# Swapping side chains on a minibinder for an OmpA-like domain

The binder covers a mostly helical surface on its target, an OmpA-like domain-containing protein from Chryseobacterium ginsenosidimutans. Leucine, methionine and tyrosine form a nonpolar patch there, bordered by polar side chains and loops.

Target sequence: MNVGEASQIASLAKGIDKKDPTLLDKEKWFTIENLYFETDSEKLKPGSEAQLDNIAKLLTAYPTLKLKLGGYTDNTGNEESNKTLSNLRAQSAKLYLMNLGIAADRIEAEGYGSQFPVCAENDTDECKAQNRRIAVRVLSW

Starting binder, 66 residues: DDVKEAAEILEKIIKSIDDEEARKKFEKDFKKLKKKVKKAVKSGDADEKQKVFRSIYRMFEAARKQ

Backbone model:
């Protein structure tokens, strides 16, 4: 298993390098792996910024690339609060990338609340931690 | 404008701080920073915008530790 090379962000980078047009599909999302949030917080768990650094490198290597960040929660709490929290997560990631020099107009960020869980059971801490995530898709290049 | 957008993100994060004492402290400090943001955006000066952006990001780092 090639954990670092098999990451979803590595797959995104390969697709951009090959100019794969399917990446522009609105439903083609890549989860930012190892980017985990504490419950009910936009705070990242320690050591989880490495994939954001990789995204910044990708945006720097491809100057016309524009990306969208989607934020997500687990299924706890009400959906209005979940939508707000997920938006804060996406916006926090955007601000992190801007600090690395990426122009704001190259990044859209939106929260989707508890919609589209990656782990459907939602009754274990591990499953909930997986759903507390950010994903990325290509807007244009 | 990147500085204006960064400030808007920071404002939302400050409002989400659960601890009331911490939130009020950040809101007070943010009011002062917001004035500098408005001045920098109006002037269009690149150096002033960069200086204000660094202040925004420093406050963001402090706020997310709450």

From binder helix 1, Ile9 meets target Leu95, as do Phe53, Tyr57 and Phe60 from binder helix 3. Swaps always refer to the binder, and each candidate is compared with the running best, initially the starting design. All structures and binding outcomes here are computed, not measured.

## 1. D2E+F53L

What does D2E+F53L do to binding?

Prediction: Binding becomes far weaker.

Binder Asp2 hydrogen-bonds to the backbone of target Ala104, while binder Phe53 rests against target Leu95, Met98 and Asn99. Longer glutamate may overshoot, and leucine may cover less surface, but the candidate has no reliable pose to confirm either.

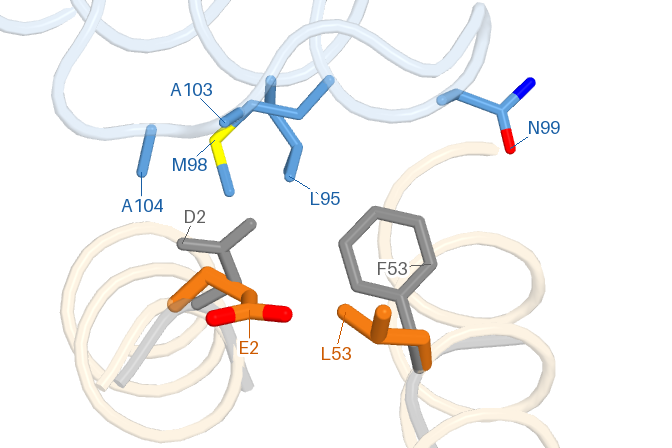
D2E+F53L overlaid on the earlier pose near target Leu95, Met98 and Ala104, with old side chains gray, new ones orange and target residues blue. Throughout, dashed lines are the polar contacts of just the one model drawn; a bond that most other predictions lack is treated as absent in the text.

## 2. D2Y+F53S

In what direction, if any, does D2Y+F53S move binding?

Prediction: Sharply downward.

Both original side chains touch target Met98. Tyrosine adds bulk where aspartate fits, and serine leaves little to cover a nonpolar patch. Either could explain why no convincing complex emerges.

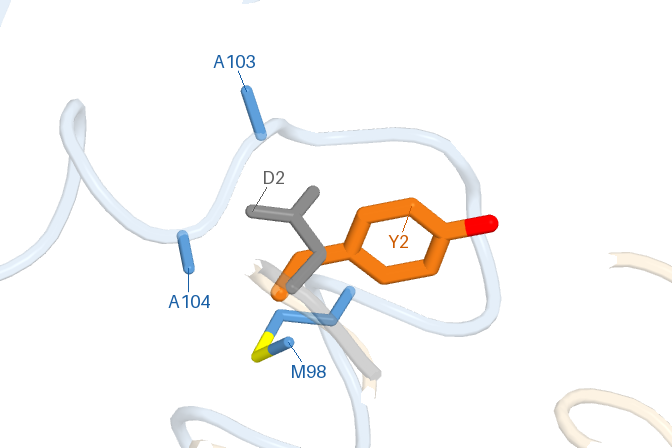
D2Y overlaid on the earlier pose beside target Met98, Ala103 and Ala104.

## 3. A6V+I13L

Is complex formation favored or disfavored by A6V+I13L?

Prediction: Strongly disfavored.

Binder Ala6 only grazes target Leu95 and Met98, and binder Ile13 brushes target Glu42, Leu88 and Ser92. Such light contacts do not explain the loss of a dependable pose, though valine might crowd the interface.

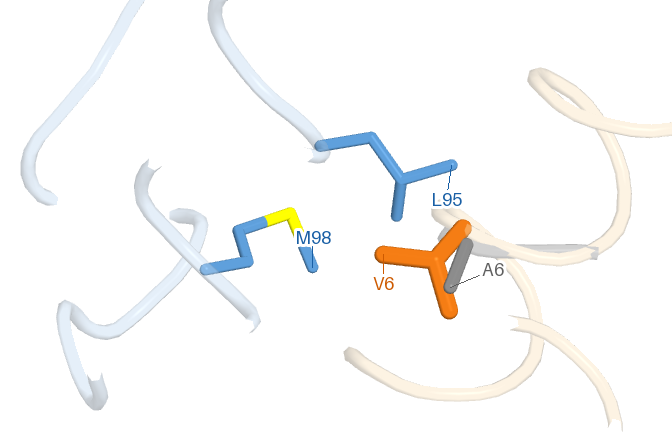
A6V overlaid on the earlier pose beside target Leu95 and Met98.

## 4. I9A+F60W

Does I9A+F60W undermine what the running best does well?

Prediction: Yes, severely.

Binder Ile9 lies against target Gln91, Lys94 and Leu95, and binder Phe60 against target Ser92 and Leu95. Shrinking one and enlarging the other may spoil the fit around that shared leucine. The new placement is uncertain.

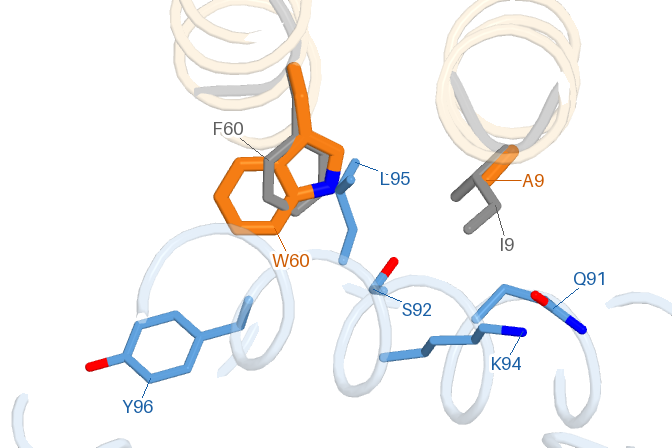
I9A+F60W overlaid on the earlier pose near target Gln91, Ser92 and Leu95.

## 5. F60Y+R64A

Does F60Y+R64A reduce binding?

Prediction: Yes, greatly.

Tyrosine adds a hydroxyl to the ring beside target Leu95, while alanine removes binder Arg64's salt bridge with target Glu49. Burying a hydroxyl can be costly, but without a trustworthy pose the cause stays open.

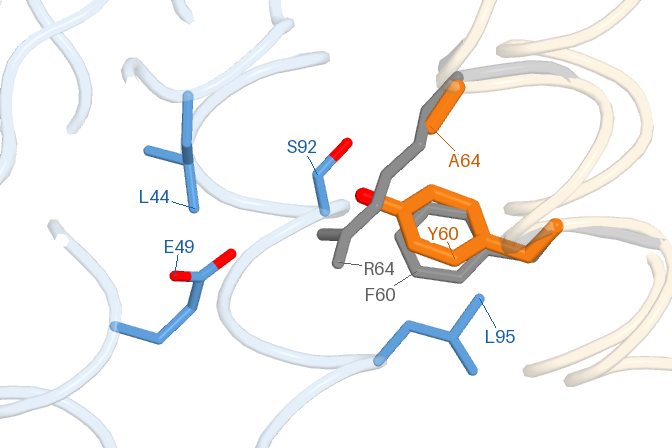
F60Y+R64A overlaid on the earlier pose near target Glu49, Ser92 and Leu95.

## 6. K12R+R64Y

Is binding worse or better with K12R+R64Y?

Prediction: Far worse.

Binder Arg12, like the lysine before it, only skims the target. Binder Tyr64 gives up the salt bridge to target Glu49, instead leaning on target Glu42 and Lys43 and hydrogen-bonding to the former's backbone. These new contacts do not readily explain so large a drop.

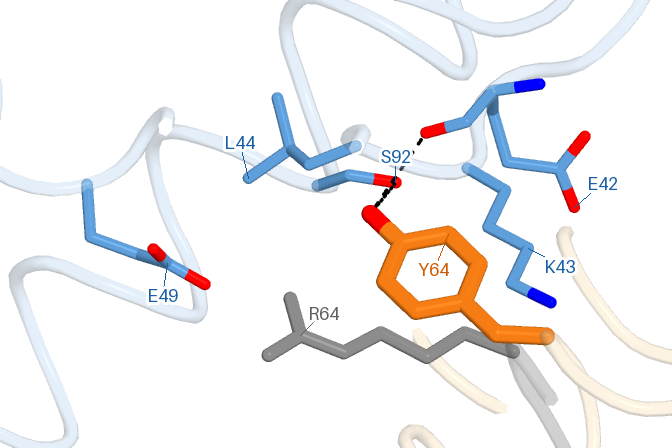
R64Y with target Glu42, Lys43 and Glu49.

## 7. I9V+F53L

What consequence does I9V+F53L have for binding?

Prediction: Binding becomes much weaker.

Both swaps stay hydrophobic but trim side chains that meet target Leu95, and no credible pose results. Size and shape appear to matter here, although neither swap can be blamed alone.

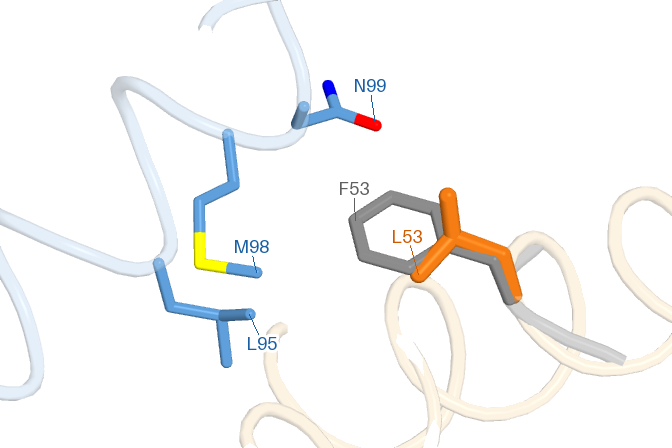
F53L overlaid on the earlier pose beside target Leu95, Met98 and Asn99.

## 8. E5I+F53L

Which way, if any, does E5I+F53L move binding?

Prediction: Steeply downward.

Isoleucine cannot keep binder Glu5's salt bridge with target Lys94, and the ring at binder position 53 is gone again. The pose is unresolved. Suspicion of F53L grows, but it has always come with another swap.

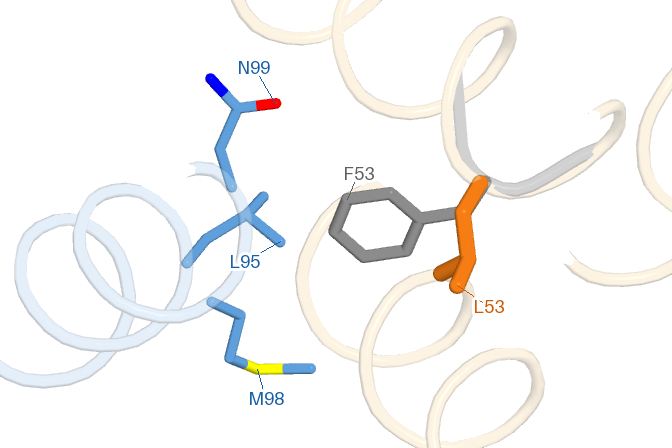
F53L from this candidate, overlaid on the earlier pose near target Leu95, Met98 and Asn99.

## 9. D2N+E8R

Does D2N+E8R favor or disfavor complex formation?

Prediction: It favors it.

Binder Asn2 keeps the backbone hydrogen bond to target Ala104 and also bonds to the backbone of target Ile102, plausibly because an amide donates as well as accepts. Binder Glu8 has no lasting contact, whereas Arg8 hydrogen-bonds to target Gln91 despite the like charge of target Lys94 nearby. Binder Glu5 also settles against target Lys94 and Met98. Either swap may be responsible, and both carry forward.

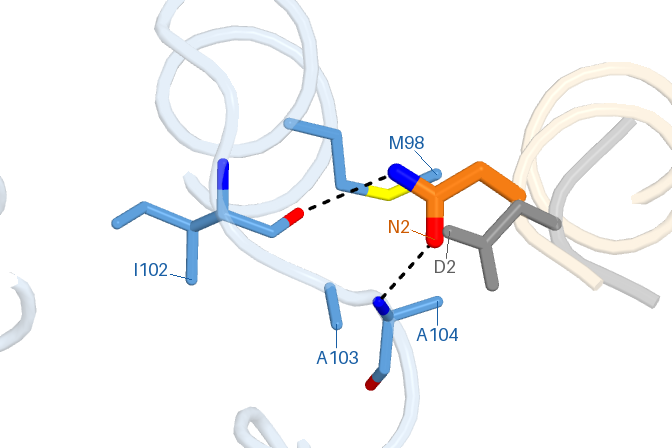
D2N with target Met98, Ile102, Ala103 and Ala104.

## 10. L10A+K65A

Does L10A+K65A undermine the running best's hold on the target?

Prediction: No, it builds on it.

Neither original residue contacts the target steadily. Binder Ala10 now grazes target Leu95, binder Ala65 grazes target Lys43, and binder Ile13 gains packing against target Glu42. Alanine suits helices, and removing a positive charge near target Lys43 may help, though the contacts explain little. Both swaps join the running best.

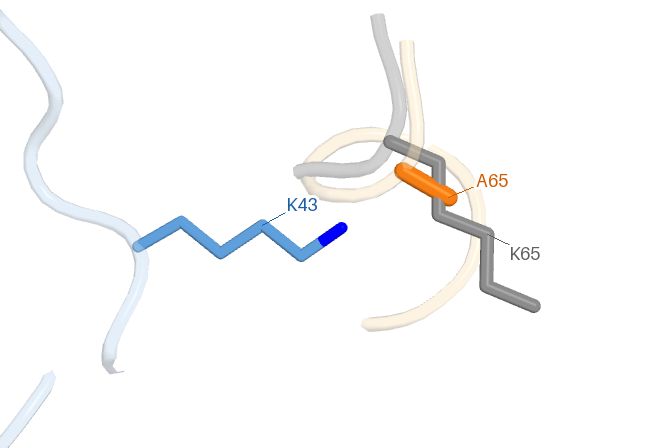
K65A with target Lys43.

## 11. K12L+R64Q

Does K12L+R64Q reduce binding?

Prediction: No, it increases it.

Where binder Lys12 only brushes target Asn87 and Leu88, Leu12 nestles against target Gln91. Binder Arg64, by now resting on target Glu42, becomes a glutamine that makes only light contact. Added packing and reduced positive charge may each contribute. Both swaps are kept.

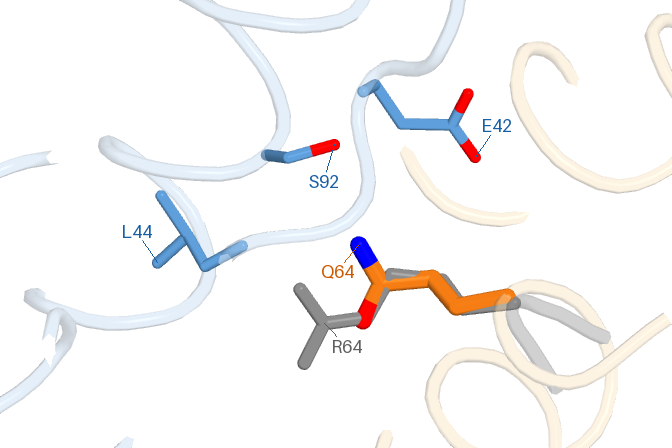
R64Q with target Glu42, Leu44 and Ser92.

## 12. N2W+F53V

Is binding better or worse with N2W+F53V?

Prediction: Much worse.

Tryptophan lacks the compact amide that ties binder Asn2 to the backbone of target Ile102 and Ala104. Valine probably cannot span target Leu95, Met98 and Asn99 as phenylalanine does. The candidate cannot be placed reliably.

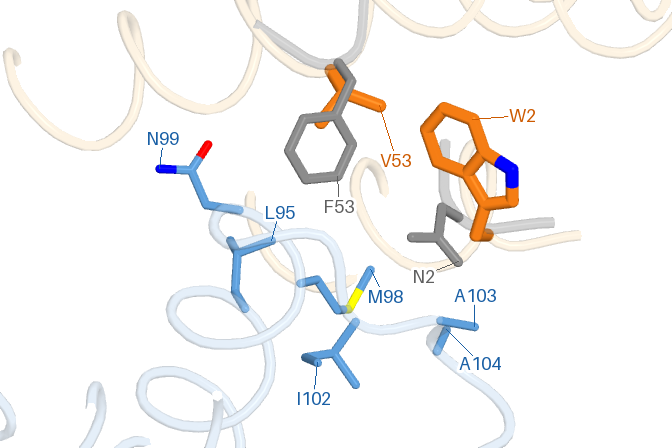
N2W+F53V overlaid on the earlier pose near target Leu95, Met98, Ile102 and Ala104.

## 13. N2R+I13T

What effect does N2R+I13T have on binding?

Prediction: Binding becomes far weaker.

Arginine is probably too long to reproduce binder Asn2's bonds to the target backbone. Threonine offers less nonpolar surface where binder Ile13 meets target Glu42 and Leu88. No dependable pose is available to check either idea.

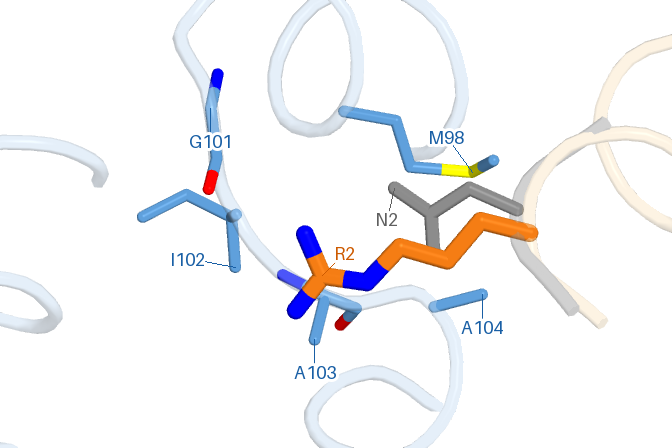
N2R overlaid on the earlier pose beside target Met98, Ile102 and Ala104.

## 14. I9T+I13L

In what direction, if any, does I9T+I13L shift binding?

Prediction: Far downward.

Binder Thr9 still meets target Gln91 and Leu95 but loses target Lys94. Binder Leu13 keeps target Leu88 but loses target Glu42. Elsewhere, binder Glu5 and Tyr57 stop packing against target Lys94 and Tyr96, respectively, and binder Arg8's hydrogen bond disappears. The isoleucines may therefore help seat the wider interface.

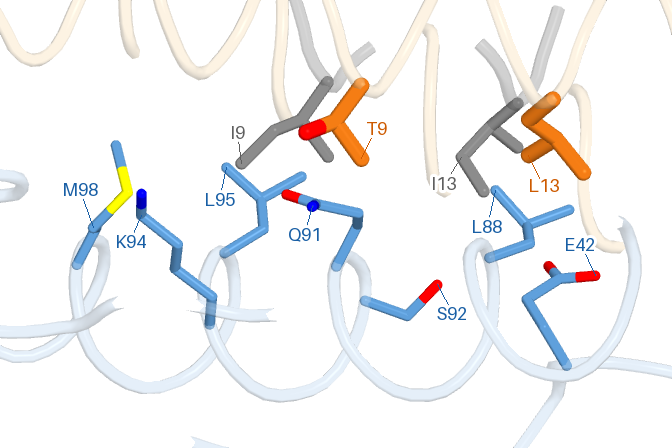
I9T+I13L with target Glu42, Leu88, Gln91, Lys94 and Leu95.

## 15. R8K+Q64R

Is complex formation favored or disfavored by R8K+Q64R?

Prediction: Disfavored.

Binder Lys8 keeps the charge but loses the hydrogen bond to target Gln91, suggesting that arginine's reach and shape matter. Restored binder Arg64 forms a salt bridge with target Glu42, yet the pair still falls behind. A new salt bridge does not guarantee a gain.

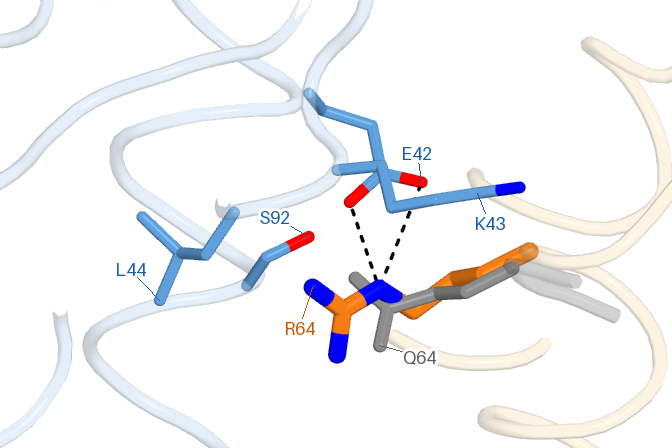
Q64R with target Glu42, Lys43 and Ser92.

## 16. R8L+I9A

Does R8L+I9A undermine what the running best already achieves?

Prediction: Yes, badly.

Binder Leu8 loses steady contact, including the hydrogen bond to target Gln91. Binder Ala9 retains target Leu95 but no longer packs against target Gln91 or Lys94, and binder Glu5 loses its packing on that lysine. Together, the shorter side chains seem to leave helix 1 poorly supported.

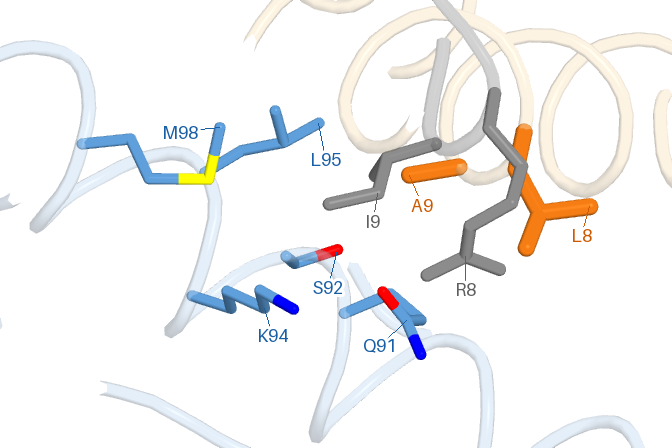
R8L+I9A with target Gln91, Lys94 and Leu95.

## 17. F53M+Q64K

Does F53M+Q64K reduce binding?

Prediction: Yes, it does.

Binder Met53 holds on to target Met98 but loses target Leu95 and Asn99. Binder Lys64, like glutamine, only skims target Glu42 and Lys43. A flexible chain probably replaces the broad ring poorly, though the added charge could also matter.

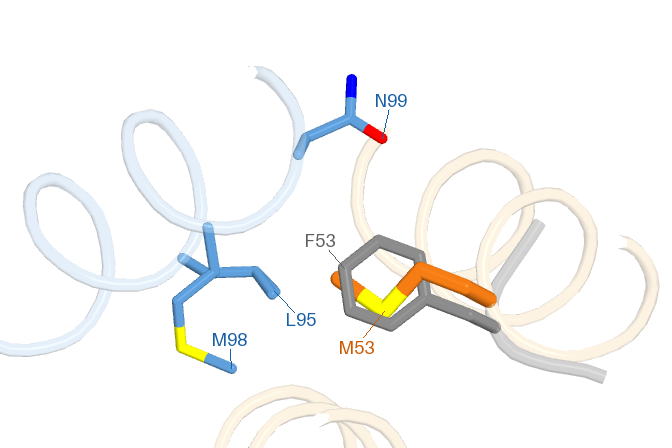
F53M with target Leu95, Met98 and Asn99.

## The overall best and what this target wants

Candidate 11 is the overall best, carrying D2N+E8R+L10A+K12L+R64Q+K65A. Its predicted binding is far better than the starting design's, and its interface is modelled with confidence.

Final binder: DNVKEAARIAELIIKSIDDEEARKKFEKDFKKLKKKVKKAVKSGDADEKQKVFRSIYRMFEAAQAQ

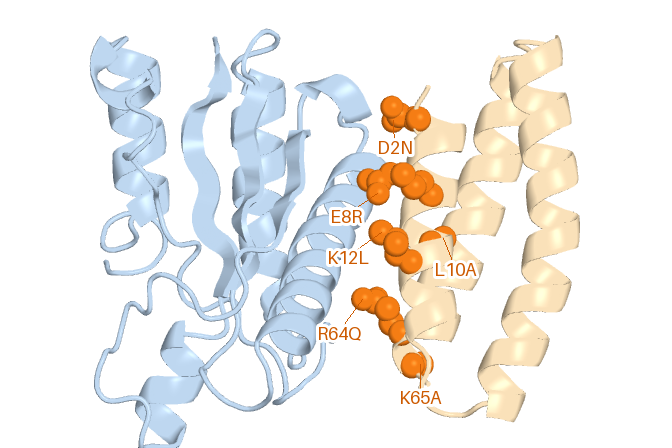
The final complex, with the target pale blue, the binder pale orange and side chains that differ from the start as orange spheres.

The predictions favor a closely fitted hydrophobic core around target Leu95, built from binder Ile9, Phe53, Tyr57 and Phe60, with binder Ile13 covering target Leu88 and Glu42. Because swaps come in pairs, preferences at single positions are inferences, and binder Tyr57 is never varied.

Around that core, they favor a small amide at binder position 2 for the backbone of target Ile102 and Ala104, and glutamate at position 5 for target Lys94. Target Gln91 is served by a hydrogen-bonding arginine at binder position 8 and a nonpolar leucine at 12. At the fringe, they favor alanine at binder positions 10 and 65 and neutral glutamine at 64.

The predictions argue against shrinking binder Ile9 or Phe53, reshaping Ile13, enlarging Ala6 or Phe60, placing long or bulky side chains at position 2, and returning a positive charge to position 64. They favor keeping the core intact and refining its rim.